# Fitting a helical minibinder to orotate phosphoribosyltransferase

This site on a euryarchaeal orotate phosphoribosyltransferase posed a familiar chemical problem: leucines, valines and prolines lay among charged side chains, and a partner had to cover the nonpolar surface without paying too much to strip water from the charges. All structures and binding effects here were computed and would need confirming by experiment.

Target sequence: MLEELIKRSGAIKFGDFLLRSGKRSHYYIDKYMFETDPEALRGIAEEIAKRIDPRDFDRVAGVELGGVPLAVAVSLKTGLKSLFIRKRQKEYGTANRIEGDFRSGMRILLVEDVVTTGGALLDAINIIEEAGGIVKKIFVVVDRMEGGVERIREKYDVEVLTNVRSLGISEEIRKS

Starting binder, 63 residues: QKIYDLDSAKDRKEFFKATFKALVKVAKAAGYSSEEAEELVKEDMKGFYKIFKDAIEEEEKNN

The predicted pose of the binder on its target:
């Protein structure tokens, strides 16, 4: 169901891609396609809402830019108000990288679109925790299976909605 | 088929507009009227709108 919604958004592209790492890939995930698709956003929010009790959280958070529509979609489904995490500090002296009505001690549901090595997700976690927030649970829409989820699961409750294997884009599926 | 480059101010603007429209549809499917849906999405995306405007203003200063 969710995999089909993600595929129908046009997010999965096949071809011969030269990645920024210099490696070649037979596929590319254009996550912005599912982040701008109402059916995919609704499906993601529904899957997340089924797996939580909104009363356990004070806010749902997403990282700019792609995590913003995810957080809002979950907010609309669950009634949790959203927060947005800035990736970049824009001015001298500004320490507030959390947009929205945030207070220390809040229990945060964090939603992330695609995880590779986990660096961006860890940065978001650190921003929330340094501000005094409690990262109570994390959802990852797509795990690229590059080790990032495992790294973060050592310390945090991380749930993955789908991964590249389930989307039918792993090297093992091509060979079969 | 649209491929977004969010290093581009044009594509950031299109992404914001596309996400807003998509989220209004999500809210309407949840039972809100068109006016209620737009208000809720606008309020929820208030922080994103601020981030978006900051990025546009910063680019204009550098050009």
């Amino acid at each position: 169901m969710l995999e089909e919604l993600i595929k129908r958004s046009g997010a999965i592209k096949f071809g011969d891609f030269l990645l920024r790492s210099g490696k070649r890939s037979h596929y590319y995930i254009d996550k912005y396609m599912f982040e701008t698709d109402p059916e995919a956003l609704r499906g993601i929010a529904e899957e997340i809402a089924k797996r939580i009790d909104p009363r356990d959280f004070d806010r749902v958070a997403g990282v700019e830019l792609g995590g913003v529509p995810l957080a809002v979609a979950v907010s609309l489904k669950t009634g949790l108000k959203s927060l947005f995490i800035r990736k970049r500090q824009k001015e001298y002296g500004t320490a507030n990288r959390i947009e929205g009505d945030f207070r220390s001690g809040m229990r945060i549901l964090l939603v992330e679109d695609v995880v590779t090595t986990g660096g961006a997700l860890l940065d978001a976690i650190n921003i929330i925790e340094e501000a005094g927030g409690i990262v109570k649970k994390i959802f990852v829409v797509v795990d690229r299976m590059e080790g990032g989820v495992e790294r973060i699961r050592e310390k945090y409750d991380v749930e993955v909605l789908t991964n590249v294997r389930s989307l039918g884009i792993s090297e093992e599926i091509r060979k079969s | 088929q649209k491929i977004y480059d969010l290093d581009s101010a044009k594509d950031r603007k299109e992404f914001f507009k596309a996400t807003f429209k998509a989220l209004v549809k999500v809210a309407k499917a949840a039972g809100y009227s068109s006016e209620e849906a737009e208000e809720l999405v606008k309020e929820d995306m208030k922080g994103f709108y601020k981030i978006f405007k900051d990025a546009i203003e910063e680019e204009e200063k550098n050009n």

The binder met the site with two helices and an N-terminal loop. Each variant was made from, and compared with, the best design so far, called the reference. Edits were carried forward only where stated.

## The helical faces and the N-terminal loop

The first variant combined Thr19→Ile and Ile51→Leu. In the binder's first helix, Thr19 had rested on target Pro69; in its second, Ile51 had lain against target Glu64, Arg86 and Glu99. The variant was predicted to bind about equally well. Ile19 added target Thr36, Leu51 kept only Arg86, and binder Arg12 and Phe15 lost some packing. Gains and losses may have cancelled.

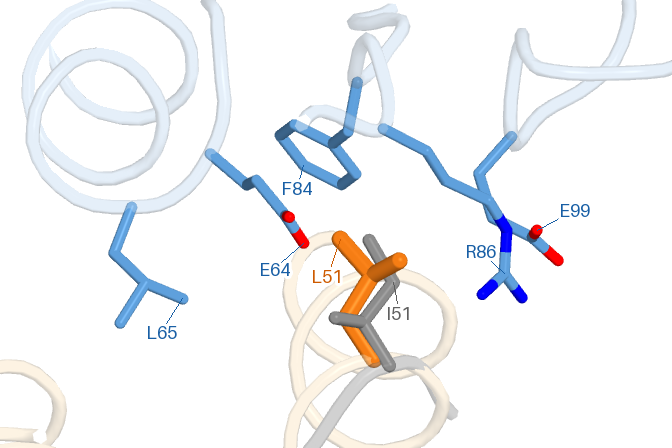
Ile51→Leu, with the old side chain in gray, the new in orange, and target Glu64, Leu65, Phe84, Arg86 and Glu99 in blue. Each close-up shows one of several predicted models, with close polar atoms joined by dashes; only those that persist from model to model count as bonds in the text.

Lys2→Arg changed a loop residue that had grazed target Asp30. With this edit, the target was expected to find an essentially unchanged partner. Arginine only brushed target Lys13, Asp30 and Met33, so exchanging one positive side chain for another probably mattered little.

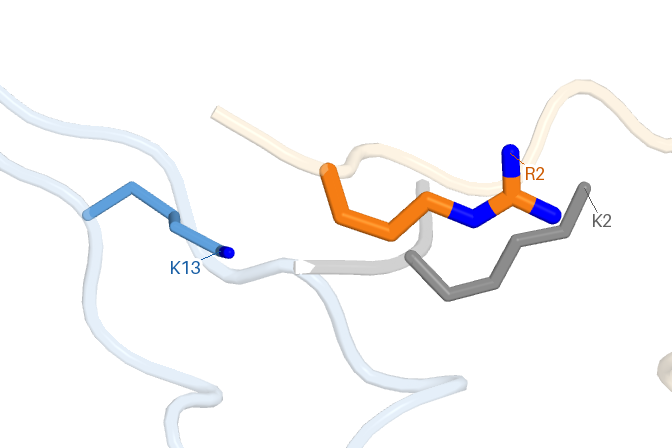
Lys2→Arg beside target Lys13.

Phe52→Leu altered a second-helix residue with no persistent target contact. Predicted binding moved sharply upward, and this variant became the reference. Leu52 merely grazed target Leu65, and binder Asp44 lost its hydrogen bond to target Ser75, so the contacts did not explain the gain. Perhaps removing the ring let the helices settle better.

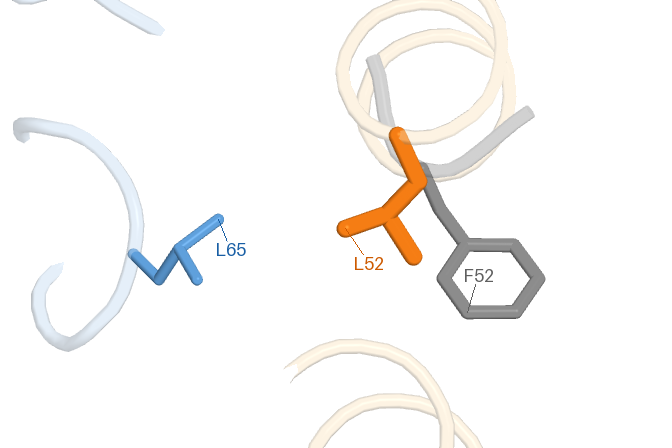
Phe52→Leu beside target Leu65.

## The first helix against the target's helices

Val26→Gln replaced a side chain that had sat against target Pro38 and Leu76. The sequence containing it bound far more loosely in the prediction. Glutamine shifted to target Arg42 and Ala73, hydrogen bonding to the latter's backbone, while binder Ala27 came off target Leu76 and binder Phe48 off target Phe84. The new bond apparently could not repay the disturbed nonpolar packing.

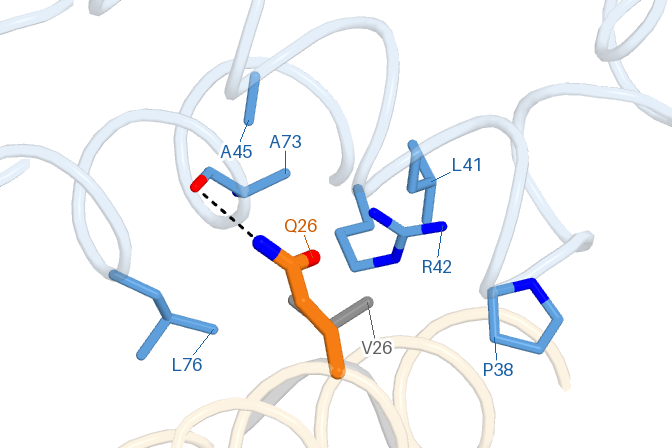
Val26→Gln among target Pro38, Arg42, Ala73 and Leu76.

Leu23→Phe enlarged a residue nestled among target Leu41, Pro69, Val72 and Ala73. This variant was predicted to bind far worse. It could not be placed reliably on the target, leaving no new contacts to interpret, though the ring may have been too bulky.

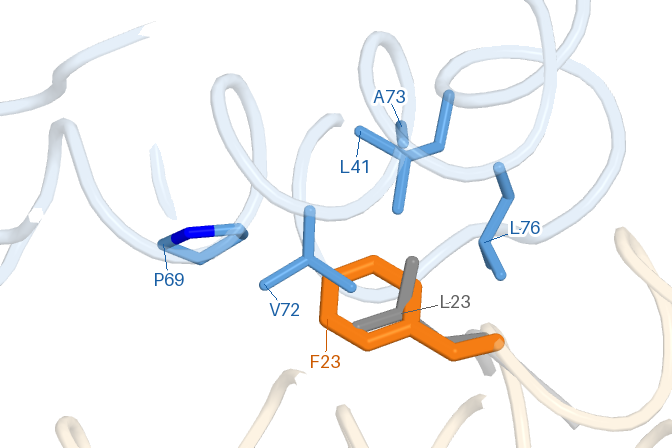
Leu23→Phe among target Leu41, Pro69, Val72, Ala73 and Leu76.

Ala30→Phe enlarged a residue farther along the helix that had made no lasting contact. The target was predicted to find this a tighter partner, and Phe30 joined Leu52 in the reference. The ring reached target Arg42, Ala45, Glu46, Leu76 and Lys77, and binder Val41 also met Leu76. Long charged side chains have hydrocarbon stems, which probably helped form a shelf that alanine could not reach.

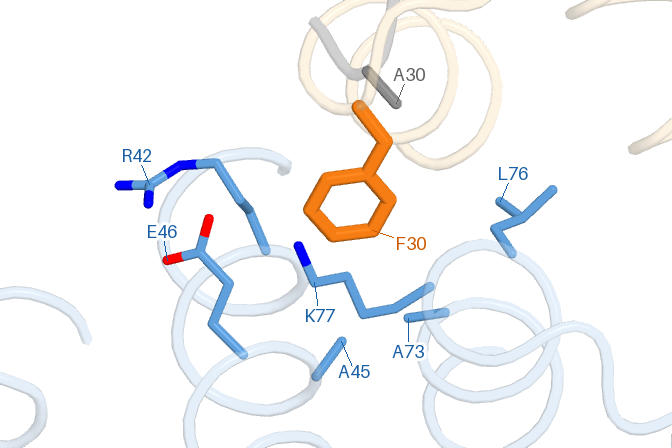
Ala30→Phe with target Arg42, Ala45, Glu46, Leu76 and Lys77.

Phe30→Ile and Ile51→Val changed both the ring on that shelf and the residue against target Glu64, Arg86 and Glu99. The computed direction of binding was downward. Ile30 reached only target Leu76 and Lys77, whereas Val51 kept its partners. The binder's N-terminal loop gained backbone hydrogen bonds to target Lys13 and Asp30. Poorer coverage of the shelf seemed the likelier cause, although neither edit was tried alone.

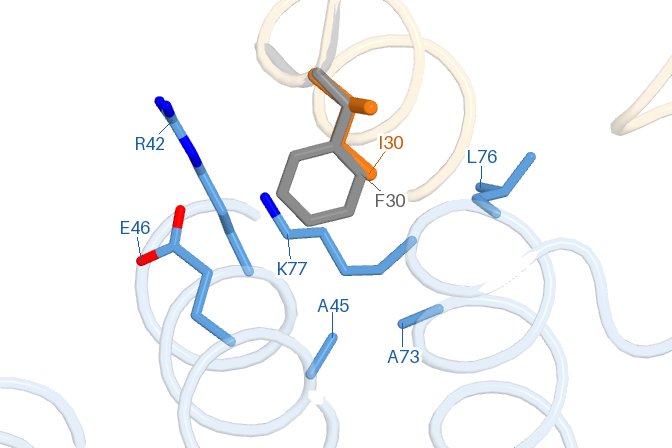
Phe30→Ile with target Arg42, Ala45, Glu46, Leu76 and Lys77.

Leu23→Phe was then made in the reference carrying Phe30, where the leucine touched target Leu41, Pro69, Val72, Ala73 and Leu76. This sequence was modelled as binding far more loosely. The ring retained only Pro69 and Val72, and binder Val26 lost target Arg42, although the same loop hydrogen bonds appeared. A larger residue touching less suggested a mismatch of shape.

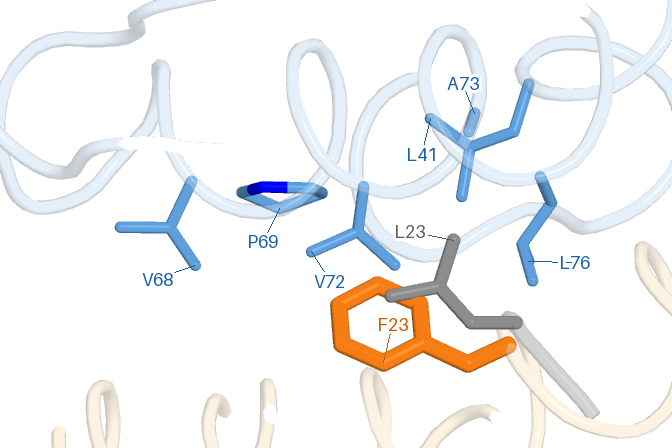
Leu23→Phe with target Leu41, Val68, Pro69, Val72, Ala73 and Leu76.

## The nonpolar patches and their charged borders

Ile51→Glu put a carboxylate where isoleucine had met target Glu64, Arg86 and Glu99. The variant was computed to bind far worse. Glu51 only skimmed Arg86, and the salt bridges from binder Lys50 to target Glu99 and binder Asp54 to target Arg86 disappeared. Since the earlier Leu51 variant had shed packing without evident cost, the likelier trouble was negative charge beside the target's glutamates.

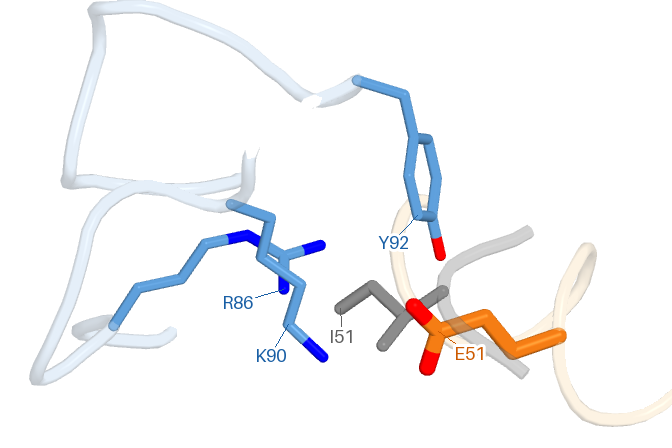
Ile51→Glu, with the old binder superimposed on the new pose, alongside target Arg86, Lys90 and Tyr92.

Tyr32→Phe and Phe48→Tyr came together. The binder's Tyr32 had grazed target Leu76, and its Phe48 had covered target Leu65, Val68 and Phe84. The target was expected to find much the same partner. Both new rings kept the old contacts, suggesting that a hydroxyl mattered little at either position.

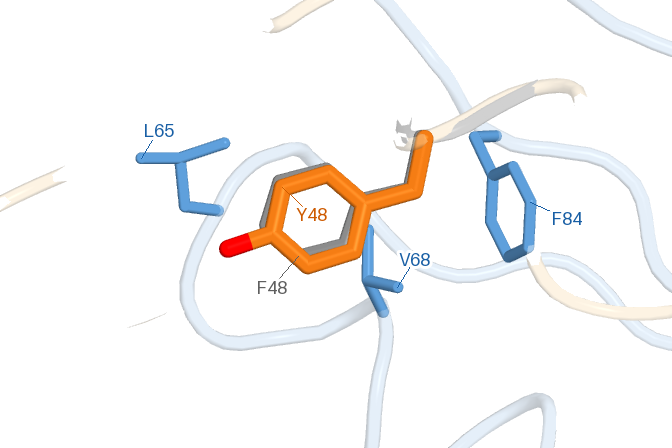
Phe48→Tyr against target Leu65, Val68 and Phe84.

Gln1→Lys, at a residue that had brushed target Lys13, was paired with Leu23→Phe in the hollow lined by target Leu41, Pro69, Val72, Ala73 and Leu76. Predicted binding went steeply downward. Lys1 lightly touched target Lys13 and Met33, while Phe23 missed Ala73 and Leu76. Given its behaviour alone, the phenylalanine probably accounted for the loss.

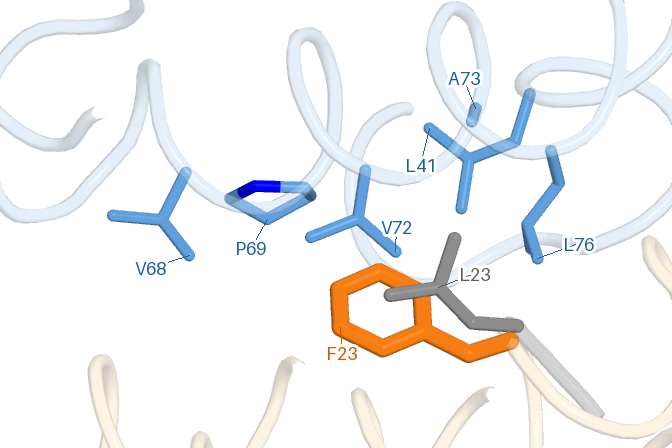
Leu23→Phe amid target Leu41, Pro69, Val72, Ala73 and Leu76.

Ala18→Ser and Leu23→Gly changed an alanine resting on target Thr36 and the leucine in that same hollow. The sequence containing both bound far more loosely in the calculation. No trustworthy binding arrangement emerged. Glycine would be expected to empty the hollow and weaken the helix, but the serine's share could not be separated.

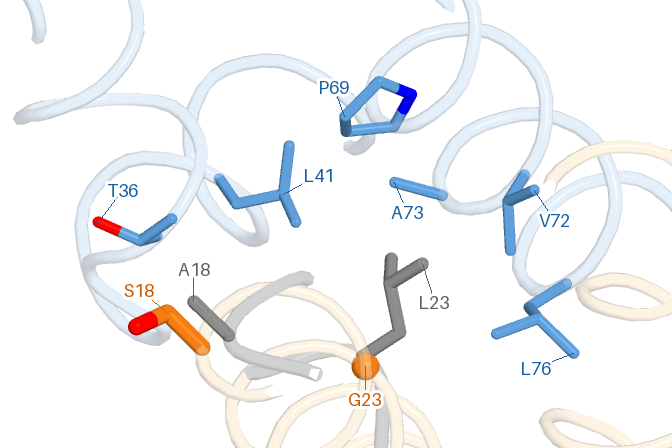
Leu23→Gly and Ala18→Ser with target Thr36, Leu41, Pro69 and Val72.

Ile3→His, at a loop position without regular contacts, accompanied Phe48→Met, where the ring had covered target Leu65, Val68 and Phe84. The variant was predicted to bind about as well as the reference. His3 brushed target Tyr28 and Asp30, Met48 kept Leu65 and Val68, and binder Leu52 settled onto Leu65. A flexible nonpolar chain could apparently stand in for the ring.

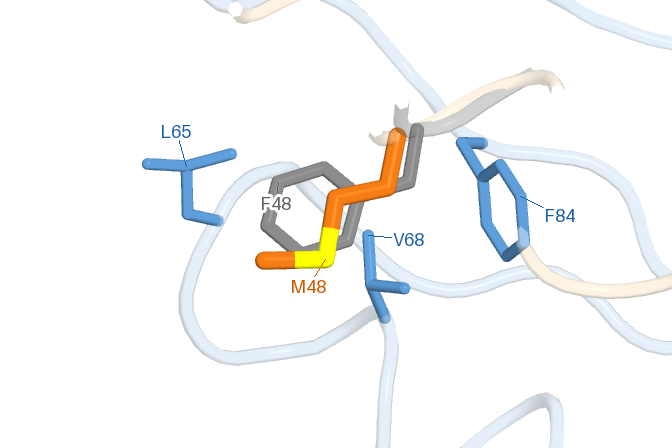
Phe48→Met with target Leu65, Val68 and Phe84.

Asp44→His and Ala55→Leu both lay in the second helix, where Asp44 had leaned on target Val72 and Ala55 had no stable contact. The target was predicted to find this a tighter partner, and both edits entered the reference. His44 kept Val72 and hydrogen bonded to target Ser75, Leu55 reached target Arg88, and binder Ile51 added target Phe84. Removing a charge beside a valine or extending the packing could each have helped, but neither edit was isolated.

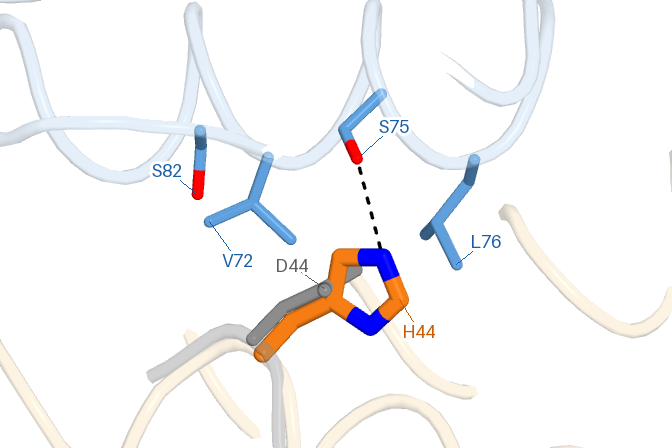
Asp44→His among target Val72, Ser75, Leu76 and Ser82.

## The N-terminus and the length of the first helix

Gln1→Met and Lys25→Glu replaced a glutamine that now hydrogen bonded to target Lys13 and a lysine lying on target Pro38. Computed binding showed no clear movement. Met1 traded the hydrogen bond for packing against Lys13, and Glu25 stayed on Pro38, probably through the hydrocarbon stem that glutamate shares with lysine.

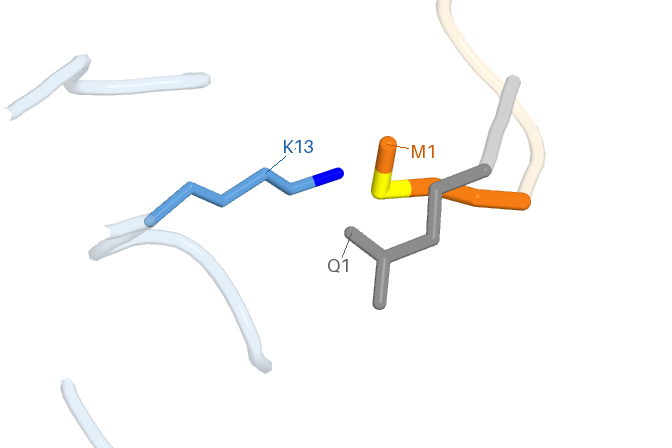
Gln1→Met beside target Lys13.

Gln1→Met was also made alone, again removing the amide bonded to target Lys13. This sequence bound with roughly unchanged tightness in the model. Methionine lay against the lysine as before, suggesting that the terminal hydrogen bond was easily replaced.

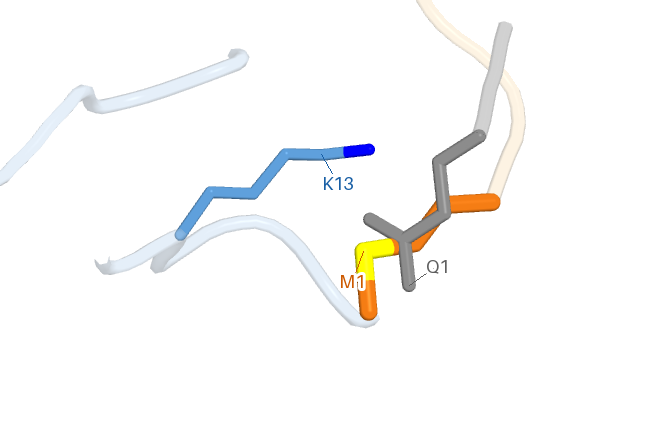
Gln1→Met with target Lys13.

Phe15→Asn was combined with Phe48→Met. Binder Phe15 had spread across target Tyr32, Glu35, Thr36, Leu65, Gly66 and Pro69, and Phe48 across target Leu65 and Val68. The variant was predicted to bind worse. Met48 kept its partners, but Asn15 held only target Tyr32. Binder Tyr4 and Leu6 also lost packing, although binder Asp5 gained a salt bridge to target Arg20. Since Met48 had been tolerated in another pairing, losing the Phe15 ring was the probable cause.

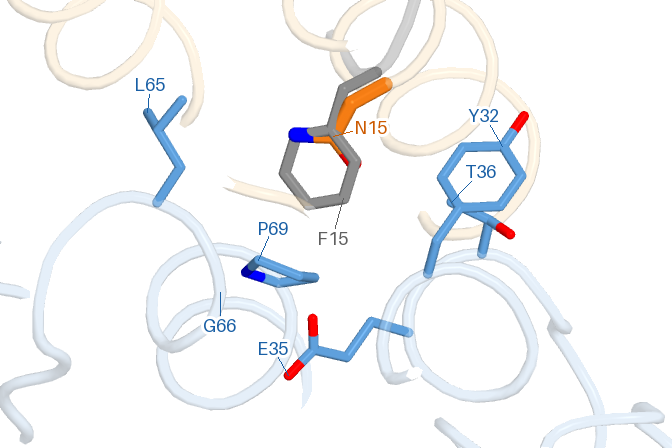
Phe15→Asn among target Tyr32, Glu35, Thr36, Leu65, Gly66 and Pro69.

Lys25→Glu by itself reversed the charge of the residue on target Pro38. The target was expected to find an equivalent partner. Glutamate preserved the contact, as would be reasonable if the proline needed only a stretch of hydrocarbon beside it.

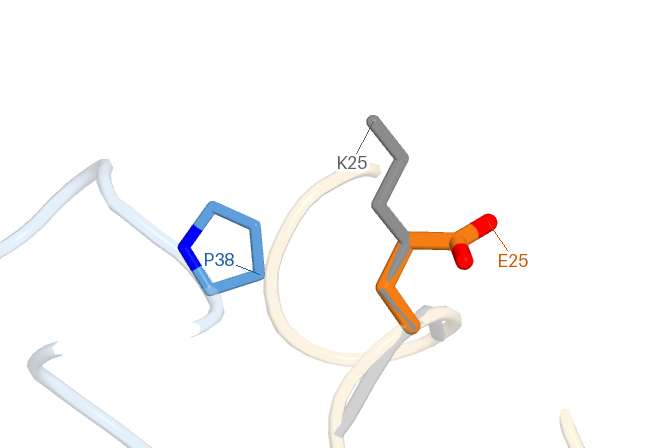
Lys25→Glu beside target Pro38.

Ala27→Leu and Phe30→His changed an alanine against target Leu76 and the ring spanning target Arg42, Ala45, Glu46, Leu76 and Lys77. Predicted binding turned sharply downward. Leu27 stayed on Leu76, but His30 kept only Arg42. Binder Leu23 lost target Pro69, binder Leu40 lost Leu76, and binder His44 met Leu76 but lost its bond to target Ser75. The polar ring may have suited the shelf poorly, the larger leucine may have crowded its neighbours, or both.

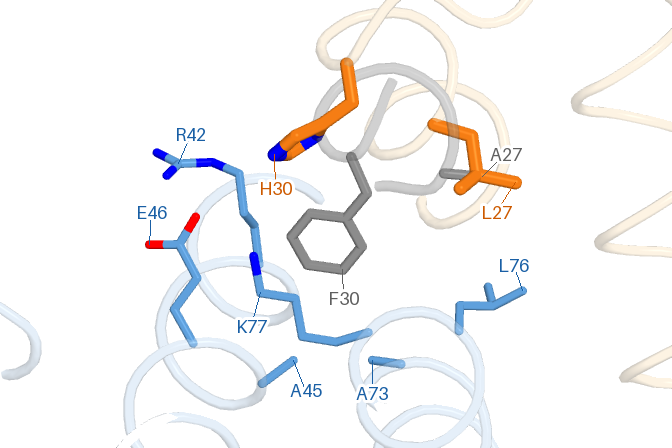
Phe30→His and Ala27→Leu with target Arg42, Ala45, Glu46, Leu76 and Lys77.

## The whole interface

The best design carried Ala30→Phe, Asp44→His, Phe52→Leu and Ala55→Leu. It was predicted to bind far better than the starting sequence, and its interface was modelled with confidence.

Final sequence: QKIYDLDSAKDRKEFFKATFKALVKVAKAFGYSSEEAEELVKEHMKGFYKILKDLIEEEEKNN

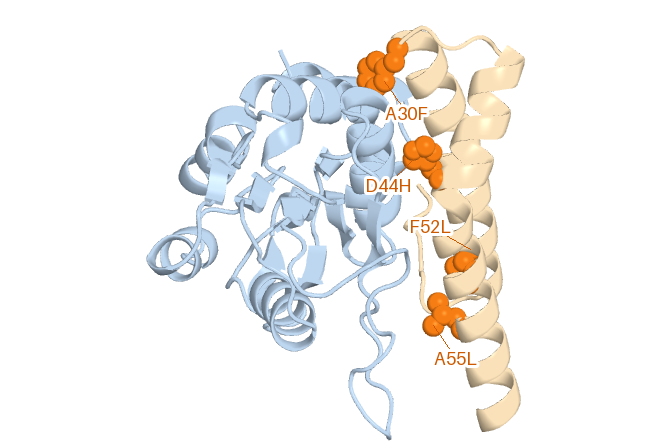
The final complex, with the target in pale blue, the binder in pale orange and the side chains that differ from the start as orange spheres.

Along the binder's first helix, the predictions favored nonpolar side chains of particular shapes: a broad ring at 15 over target Tyr32 and Leu65, leucine at 23 among target Leu41, Pro69 and Val72, compact valine at 26, and phenylalanine at 30 on the shelf between target Arg42 and Lys77.

Along the second helix, they favored an aliphatic residue at 51 and leucine over phenylalanine at 52, a large preference that direct contacts did not explain. His44 by target Ser75 and Leu55 on target Arg88 were favored as a pair. Binder position 48 appeared to accept phenylalanine, tyrosine or methionine, and the substitutions tried at 1, 2, 3 and 25 seemed to matter little.

The predictions argued against phenylalanine at 23, glutamine at 26 and a negative charge at 51. On the less direct evidence of paired edits, they also disfavored glycine at 23, a small polar residue at 15, and giving up the phenyl ring at 30.